# A nanobody against a conjugal transfer protein from Nocardioides albidus

The starting design was a 114-residue nanobody that sat against a conjugal transfer protein from Nocardioides albidus, using its framework as well as its binding loops.

Target sequence: MARHPATPTHLSDMQSRHMRITMKRRAWEAIRSEVAAAPDDLETGGILLGKDTNGGVTISVAGDPGPNAVHEPTRFLRDLNHAQRVAAAGWEHDQSVWVGEWHTHPRSNPVPSPIDIDSYLRHLADDELEFDCFISIIVSPSYEPAVAACWVVTRDAATLTPLTIESDTA

Starting nanobody: DVQLQESGGGLVQAGGSLRLSCAASGSISSLYSIGWWRQAPGKEREFVARIARGGATELADSVKGRFTISIDSAENTLALQMNRLKPEDTAVYYCFAFSSRFYWGQGTQVTVSS

This is the structural model for those sequences.
């Protein structure tokens, strides 16, 4: 099934530019906790789980990197087995699905690198994954306060998109 | 939209040099990055070099020390100086720009003979 059922065969730029990305506070706090624990010169990250919502995506889980992840100054490679366990737990809990990834740029701005773009395009090209779009949240912790940028990525674009963090109380 | 046009490709002997150019419509300074990718026959497209907003450069490990990337702001062009070329550098070279959309040039062939 398409992850964006409101996206017909005559697609336009408006689809990716109008997506709303919301993150549950617990998922954001998981990111902040991992960033605080990580060495200050190495990338860290994990997968994002969520669900389609009215015109966008709500992210409910930000996974941790797992013990076998690769952490480098300009590259993060997730622990695949760990990511699968995170995804399975999310599905069991609330039927959330894999919607993207997050990672840090410890000493640079939160703009996708060439390595990031290559990774996004490989995920979007993989017919078995069936992504209509891929969400990437890049955190730059060297800023005060730390800066996060949310990118909605299609085969043709990576669009900087506002990220709304849900309040714990309504 | 940004339009990208490559030039400067051709045939060169191993050890030789080539300079590729990419003419951009619109200001290069408004891009998040502009750079070069390449694709050899039967291989996946791979990153070569880029210049980010603010001037920072990045080169792939396989070309560091041999290739130099630069922008001529007055001519609104991106250049790739390729020195000490090897047969493994044979590929179609694509100019690539990222502002929100991904923009690809048509490509220019570089062939390095032994």
């Amino acid at each position: 099934m398409a992850r964006h059922p409101a996206t017909p065969t005559h697609l336009s730029d408006m689809q990716s530019r109008h997506m709303r990305i919301t993150m549950k506070r617990r998922a954001w706090e998981a990111i902040r906790s991992e960033v605080a624990a990580a060495p200050d010169d190495l990338e860290t990250g994990g997968i994002l789980l969520g669900k389609d919502t009215n015109g966008g995506v709500t992210i409910s889980v930000a996974g941790d990197p797992g013990p076998n992840a690769v952490h480098e100054p300009t590259r993060f490679l997730r622990d695949l087995n760990h990511a699968q366990r995170v995804a399975a737990a999310g599905w069991e809990h609330d039927q959330s699905v894999w919607v993207g990834e997050w990672h840090t740029h410890p000493r640079s701005n939160p703009v996708p690198s060439p390595i990031d773009i290559d990774s996004y395009l490989r995920h979007l090209a993989d017919d078995e994954l069936e992504f209509d779009c891929f969400i990437s949240i890049i955190v730059s912790p060297s800023y005060e306060p730390a800066v996060a940028a949310c990118w909605v990525v299609t085969r043709d674009a990576a669009t900087l998109t506002p990220l709304t963090i849900e309040s714990d109380t309504a | 939209d940004v339009q990208l046009q490559e030039s400067g490709g051709g045939l060169v002997q191993a050890g030789g040099s080539l300079r590729l150019s990419c003419a951009a419509s619109g200001s290069i300074s408004s891009l998040y990055s502009i750079g070069w990718w390449r694709q050899a026959p039967g291989k996946e497209r791979e990153f070569v070099a880029r210049i980010a907003r603010g001037g920072a450069t990045e080169l792939a490990d396989s070309v560091k020390g041999r290739f130099t990337i630069s922008i001529d702001s007055a001519e609104n062009t991106l250049a790739l100086q390729m020195n000490r070329l090897k047969p493994e550098d044979t590929a179609v070279y694509y100019c690539f720009a990222f502002s929100s959309r991904f923009y690809w040039g048509q490509g220019t062939q570089v062939t390095v003979s032994s």

All structures and outcomes here were computed, and none was confirmed by experiment. Residues are numbered sequentially along each chain, without an antibody numbering scheme.

The site comprised a helix and neighbouring strands and loops. Along the target helix, the binder's Phe47 and Arg50 rested on Pro114, its Phe96 on Ile117 and its Trp37 on Asp118, while its Glu44 formed a salt bridge with Arg122. Tyr32 in CDR1 lay against target Val111 and Trp151. CDR3 set Phe98 and Phe102 between helix and strands and made backbone hydrogen bonds to target Asp156 and Ala158.

Each mutant was built on the best design so far, the incumbent, and compared with it.

## 1. F98W

Phe98 in CDR3 touched target Pro112, Ile117 and Ala158. Predicted binding improved after F98W, and this mutant became the incumbent. Tryptophan kept those contacts and also reached target Val111 and Trp151, so its larger ring probably covered this hydrophobic patch more fully.

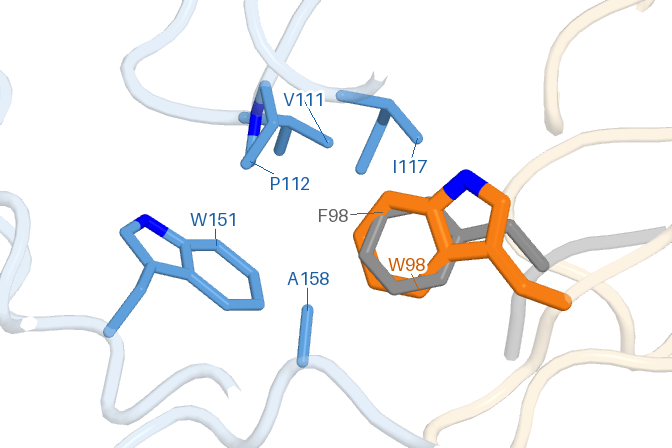
F98W, with the old side chain in gray, the new one in orange, and target Val111, Pro112, Ile117, Trp151 and Ala158 in blue. In every panel, a dashed line is a polar contact in that particular model; the description keeps to bonds found in a majority of the models.

## 2. S100N/F102Q

The binder's Ser100 hydrogen-bonded to target Ala158 and Thr159, while its Phe102 lay against Ile117, Leu121 and the stretch from Arg155 to Ala158. For the S100N/F102Q mutant, predicted binding deteriorated sharply. No reliable binding arrangement emerged. Replacing an aromatic ring with a polar amide may have cost hydrophobic packing, but the two mutations were not separated.

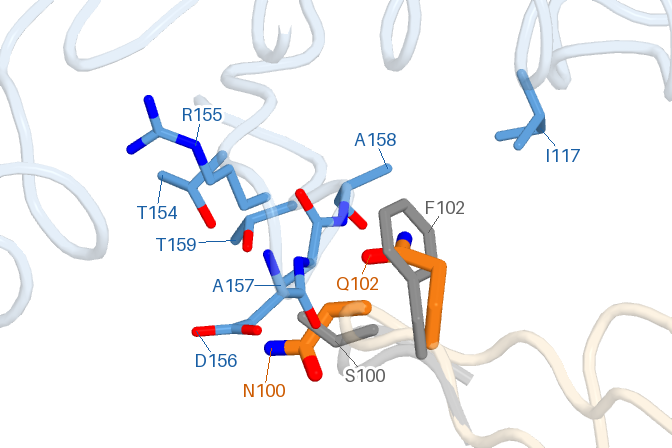
S100N/F102Q overlaid on the incumbent's pose, with target Ile117 and Thr154 through Thr159.

## 3. R50F/F102W

Arg50 in CDR2 rested on target Pro114, and the binder's Phe102 bridged the helix and the loop around target Asp156. For binding, R50F/F102W was predicted to be strongly detrimental.

Phe50 still met the proline. Trp102 added hydrogen bonds to the target backbone at Thr154 and Arg155, as did Trp98 at Ala158, while Ser100 lost its bond to target Thr159. These contacts do not readily explain so large a setback, and they show that added hydrogen bonds need not mean a better design.

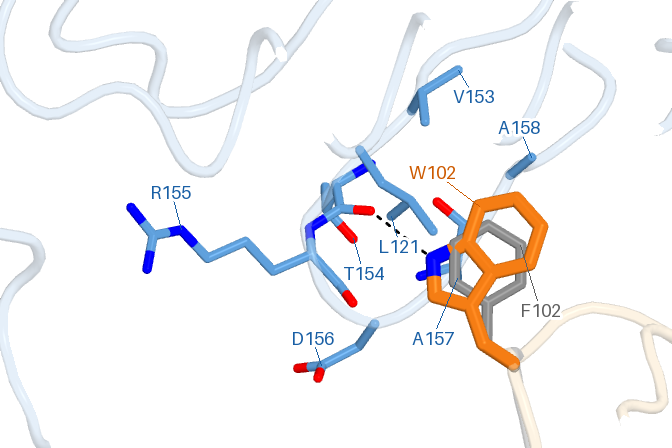
F102W beside target Leu121 and Val153 through Ala158.

## 4. Y32R

The binder's Tyr32 leaned on target Val111 and Trp151. The complex bearing Y32R was predicted to be far looser than the incumbent's. Its geometry was uncertain, but a flexible, charged side chain plausibly suited those nonpolar neighbours less well than a ring.

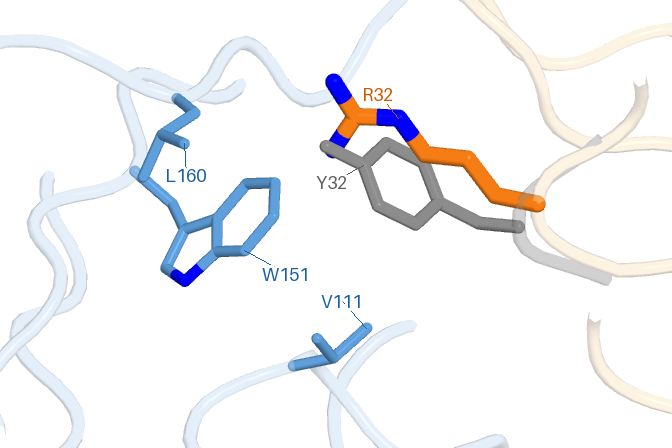
Y32R placed on the incumbent's pose, near target Val111, Trp151 and Leu160.

## 5. R101W/F102Y

Arg101 in CDR3 only grazed target Arg17, Asp156 and Ala157, whereas its neighbour Phe102 nestled against target Ile117, Leu121 and the nearby loop. The computed affinity of R101W/F102Y came out far behind the incumbent's. The nanobody could not be placed with confidence, and either mutation might have been responsible.

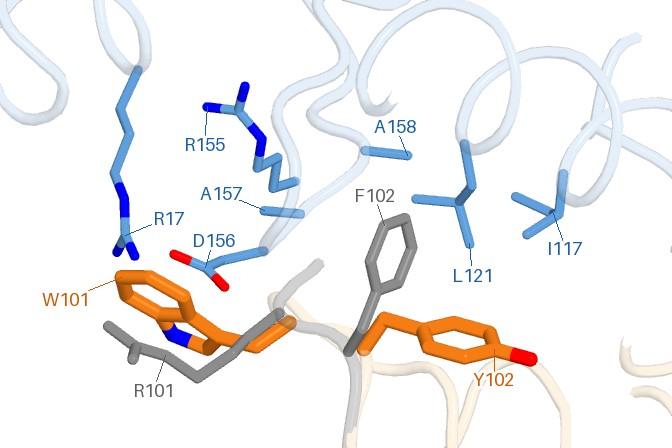
R101W/F102Y overlaid on the incumbent's pose, with target Arg17, Ile117, Leu121 and Arg155 through Ala158.

## 6. R101G

This mutation removed the binder's Arg101 side chain, which made only glancing contact with the target. Predicted binding deteriorated greatly after R101G, and no dependable pose was found. Such light contacts do not account for the loss. Glycine may have made CDR3 too flexible between Ser100 and Phe102, both of which bonded to the target backbone.

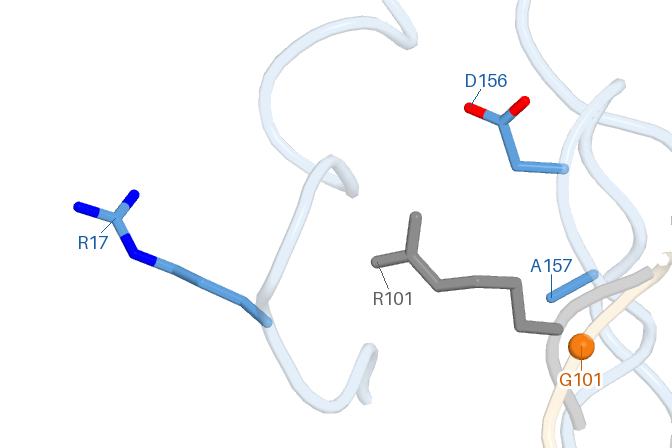
R101G with target Arg17, Asp156 and Ala157.

## 7. R101W

The same binder arginine, at the fringe of target Asp156 and Ala157, became tryptophan alone. For R101W, modelled binding fell steeply, again without a trustworthy pose. This mutation was therefore damaging even without F102Y. Since both a tiny and a bulky replacement fared badly, the position may have needed a positive charge or a long, polar side chain.

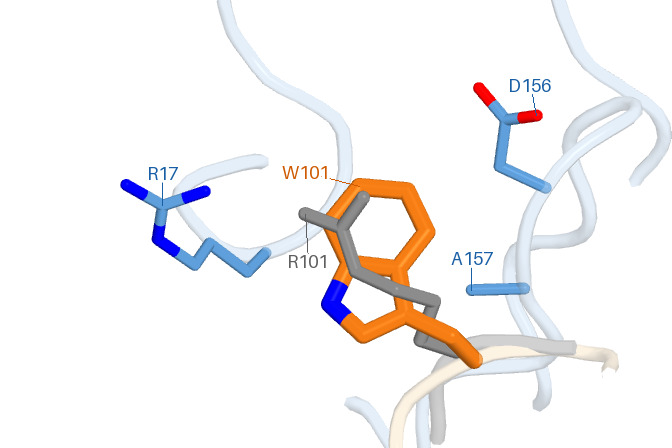
R101W with target Arg17, Asp156 and Ala157.

## 8. Y32N/R101G

The binder's Tyr32 covered target Val111 and Trp151, while its Arg101 skimmed the edge of the site. Y32N/R101G was predicted to be highly detrimental to binding, and the complex was left poorly defined. Because R101G had done comparable harm alone, little could be learned about Asn32.

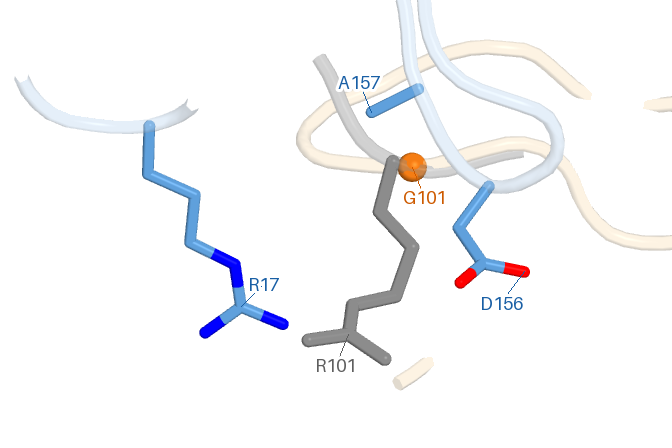
The R101G mutation of this pair, with target Arg17, Asp156 and Ala157.

## 9. E58F/F102W

Glu58 in CDR2 touched target Pro114, and the binder's Phe102 met Ile117 and Leu121 farther along that helix. The complex bearing E58F/F102W was expected to be much looser than the incumbent's, and it had no convincing pose. Both mutants containing Trp102 had now fared badly, which hinted at a size limit without isolating one.

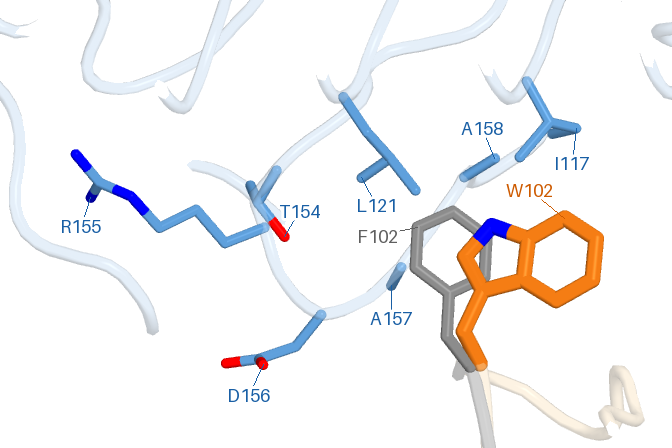
F102W laid onto the incumbent's pose, with target Ile117, Leu121 and Thr154 through Ala158.

## 10. R50N/F102Y

The binder's Arg50 sat on target Pro114, and its Phe102 lay between helix and loop. The predicted affinity of R50N/F102Y came out behind the incumbent's.

Asn50 retained the proline contact, and Tyr102 kept the ring's packing while adding hydrogen bonds to the target backbone at Thr154, Ala157 and Ala158. The cost of withdrawing polar groups from water, at either position, may have outweighed those bonds.

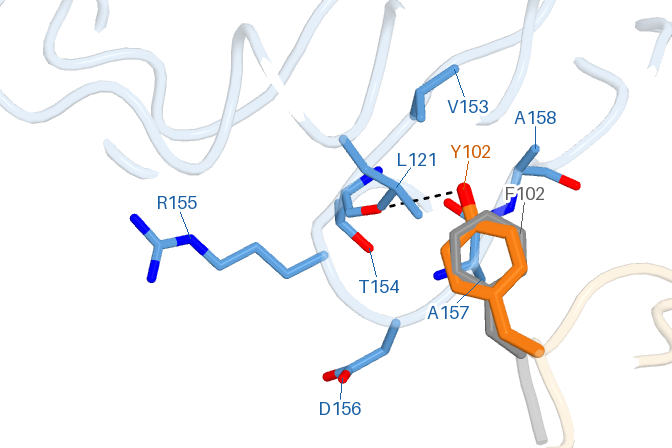
F102Y beside target Leu121 and Val153 through Ala158.

## 11. Y32V/S100V

The binder's Tyr32 contacted target Val111 and Trp151, and its Ser100 bonded to Ala158 and Thr159. Computed binding deteriorated severely after Y32V/S100V, leaving no credible pose. Valine offers neither a broad ring nor a hydroxyl, and either loss could have mattered.

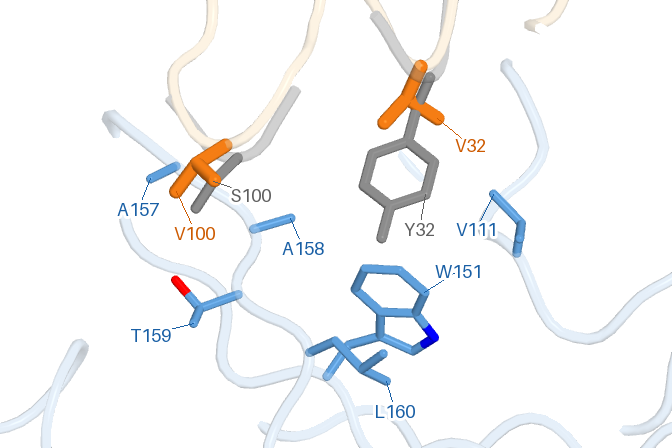
Y32V/S100V overlaid on the incumbent's pose, with target Val111, Trp151 and Ala157 through Leu160.

## 12. R50V

In the incumbent, which still carried only F98W, Arg50 rested against target Pro114. For the R50V mutant, predicted binding improved, and it became the new incumbent.

Val50 kept the proline contact, and the other changes appeared elsewhere. The binder's Trp37 gained contact with target Ile117 as Phe96 lost it, and both Trp37 and the Phe47 backbone formed hydrogen bonds to target Asp118. A compact, nonpolar side chain probably let the framework settle more closely against the helix.

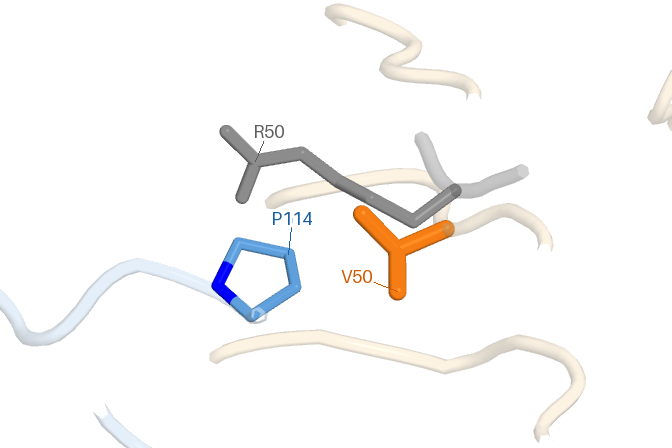
R50V beside target Pro114.

## 13. E58T/R101K

The binder's Glu58 touched target Pro114, while its Arg101 brushed Asp13, Asp156 and Ala157. For predicted binding, E58T/R101K was beneficial, and both mutations were carried forward.

Thr58 stayed on the proline, and Lys101 remained in faint contact with target Asp156 and Ala157. The contacts did not reveal which mutation helped. Threonine removed a charge beside a nonpolar ring, and lysine preserved the positive charge that glycine and tryptophan had lacked, so both were chemically plausible.

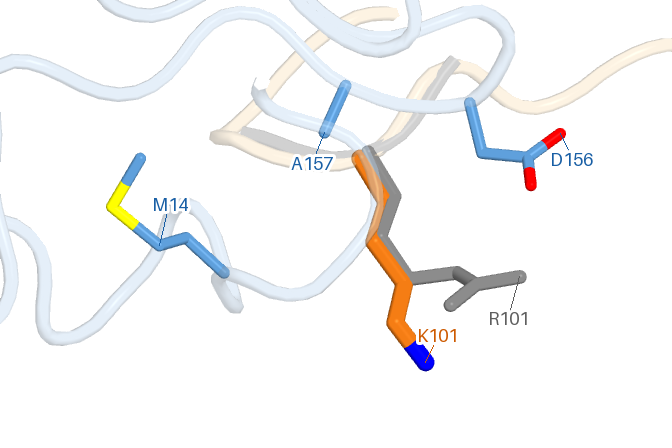
R101K with target Met14, Asp156 and Ala157.

## 14. S100E

The binder's Ser100 paired its backbone with that of target Ala158 and hydrogen-bonded to Thr159. The complex bearing S100E was predicted to be far looser than the incumbent's. Glu100 kept the backbone pairing but merely rested against the threonine. Glutamate is longer and cannot ordinarily donate a side-chain hydrogen bond, so it probably could not stand in for serine's hydroxyl.

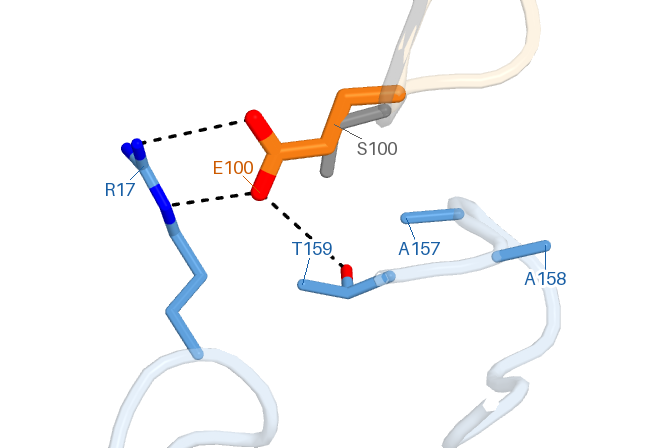
S100E with target Arg17, Ala157, Ala158 and Thr159.

## 15. V50R

The binder's Val50, lying on target Pro114, was returned to arginine. The modelled affinity of V50R came out far behind the incumbent's. Arginine still touched the proline, but Trp37 lost target Ile117, and the hydrogen bonds from Trp37 and Phe47 to target Asp118 disappeared. This reversal supported the inference that position 50 governed how the framework met the helix.

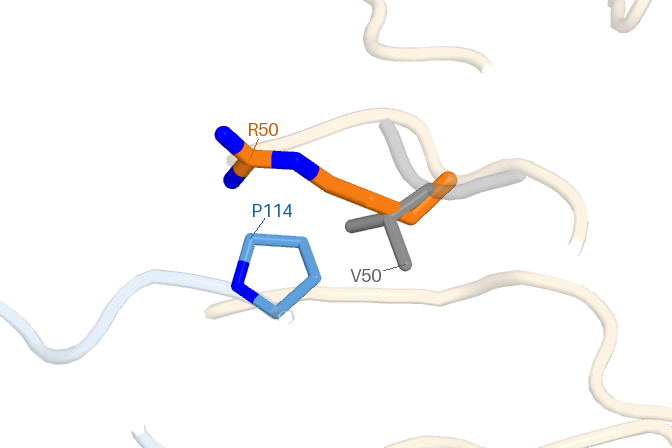
V50R beside target Pro114.

## The final design and what the target wants

The best design was mutant 13, carrying R50V/E58T/F98W/R101K. It was predicted to bind far better than the starting nanobody, with a confidently modelled interface.

Final sequence: DVQLQESGGGLVQAGGSLRLSCAASGSISSLYSIGWWRQAPGKEREFVAVIARGGATTLADSVKGRFTISIDSAENTLALQMNRLKPEDTAVYYCFAWSSKFYWGQGTQVTVSS

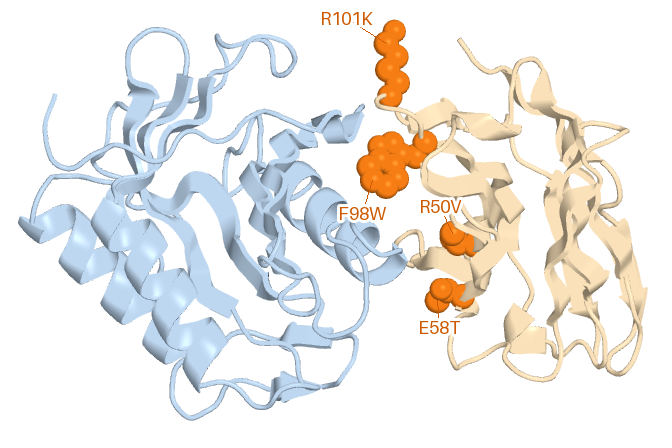
The whole final complex, with the target in pale blue, the binder in pale orange, and side chains that differ from the start as orange spheres.

The predictions favored aromatic cover for the target's hydrophobic surface. The binder's Trp98 spanned target Val111, Pro112, Ile117, Trp151 and Ala158, with Tyr32 also resting on that Trp151. Its Phe102 linked target Ile117 and Leu121 to the loop around Asp156. Every mutant that replaced Phe102 fell behind, although each carried a second mutation.

Along the target's strand and loop, the predictions favored backbone pairing through binder positions 100 and 102, a small hydroxyl side chain at 100, and lysine or arginine at 101. At the helix, they favored a compact, nonpolar valine at binder position 50, with Trp37 and the Phe47 backbone bonding to target Asp118 and Glu44 lying against target Arg122. The binder's Thr58 was supported only together with Lys101.

The clearest things to avoid in the binder were arginine at 32 or 50, glutamate at 100, and glycine or tryptophan at 101, a position that mattered to predicted binding despite scarcely meeting the target.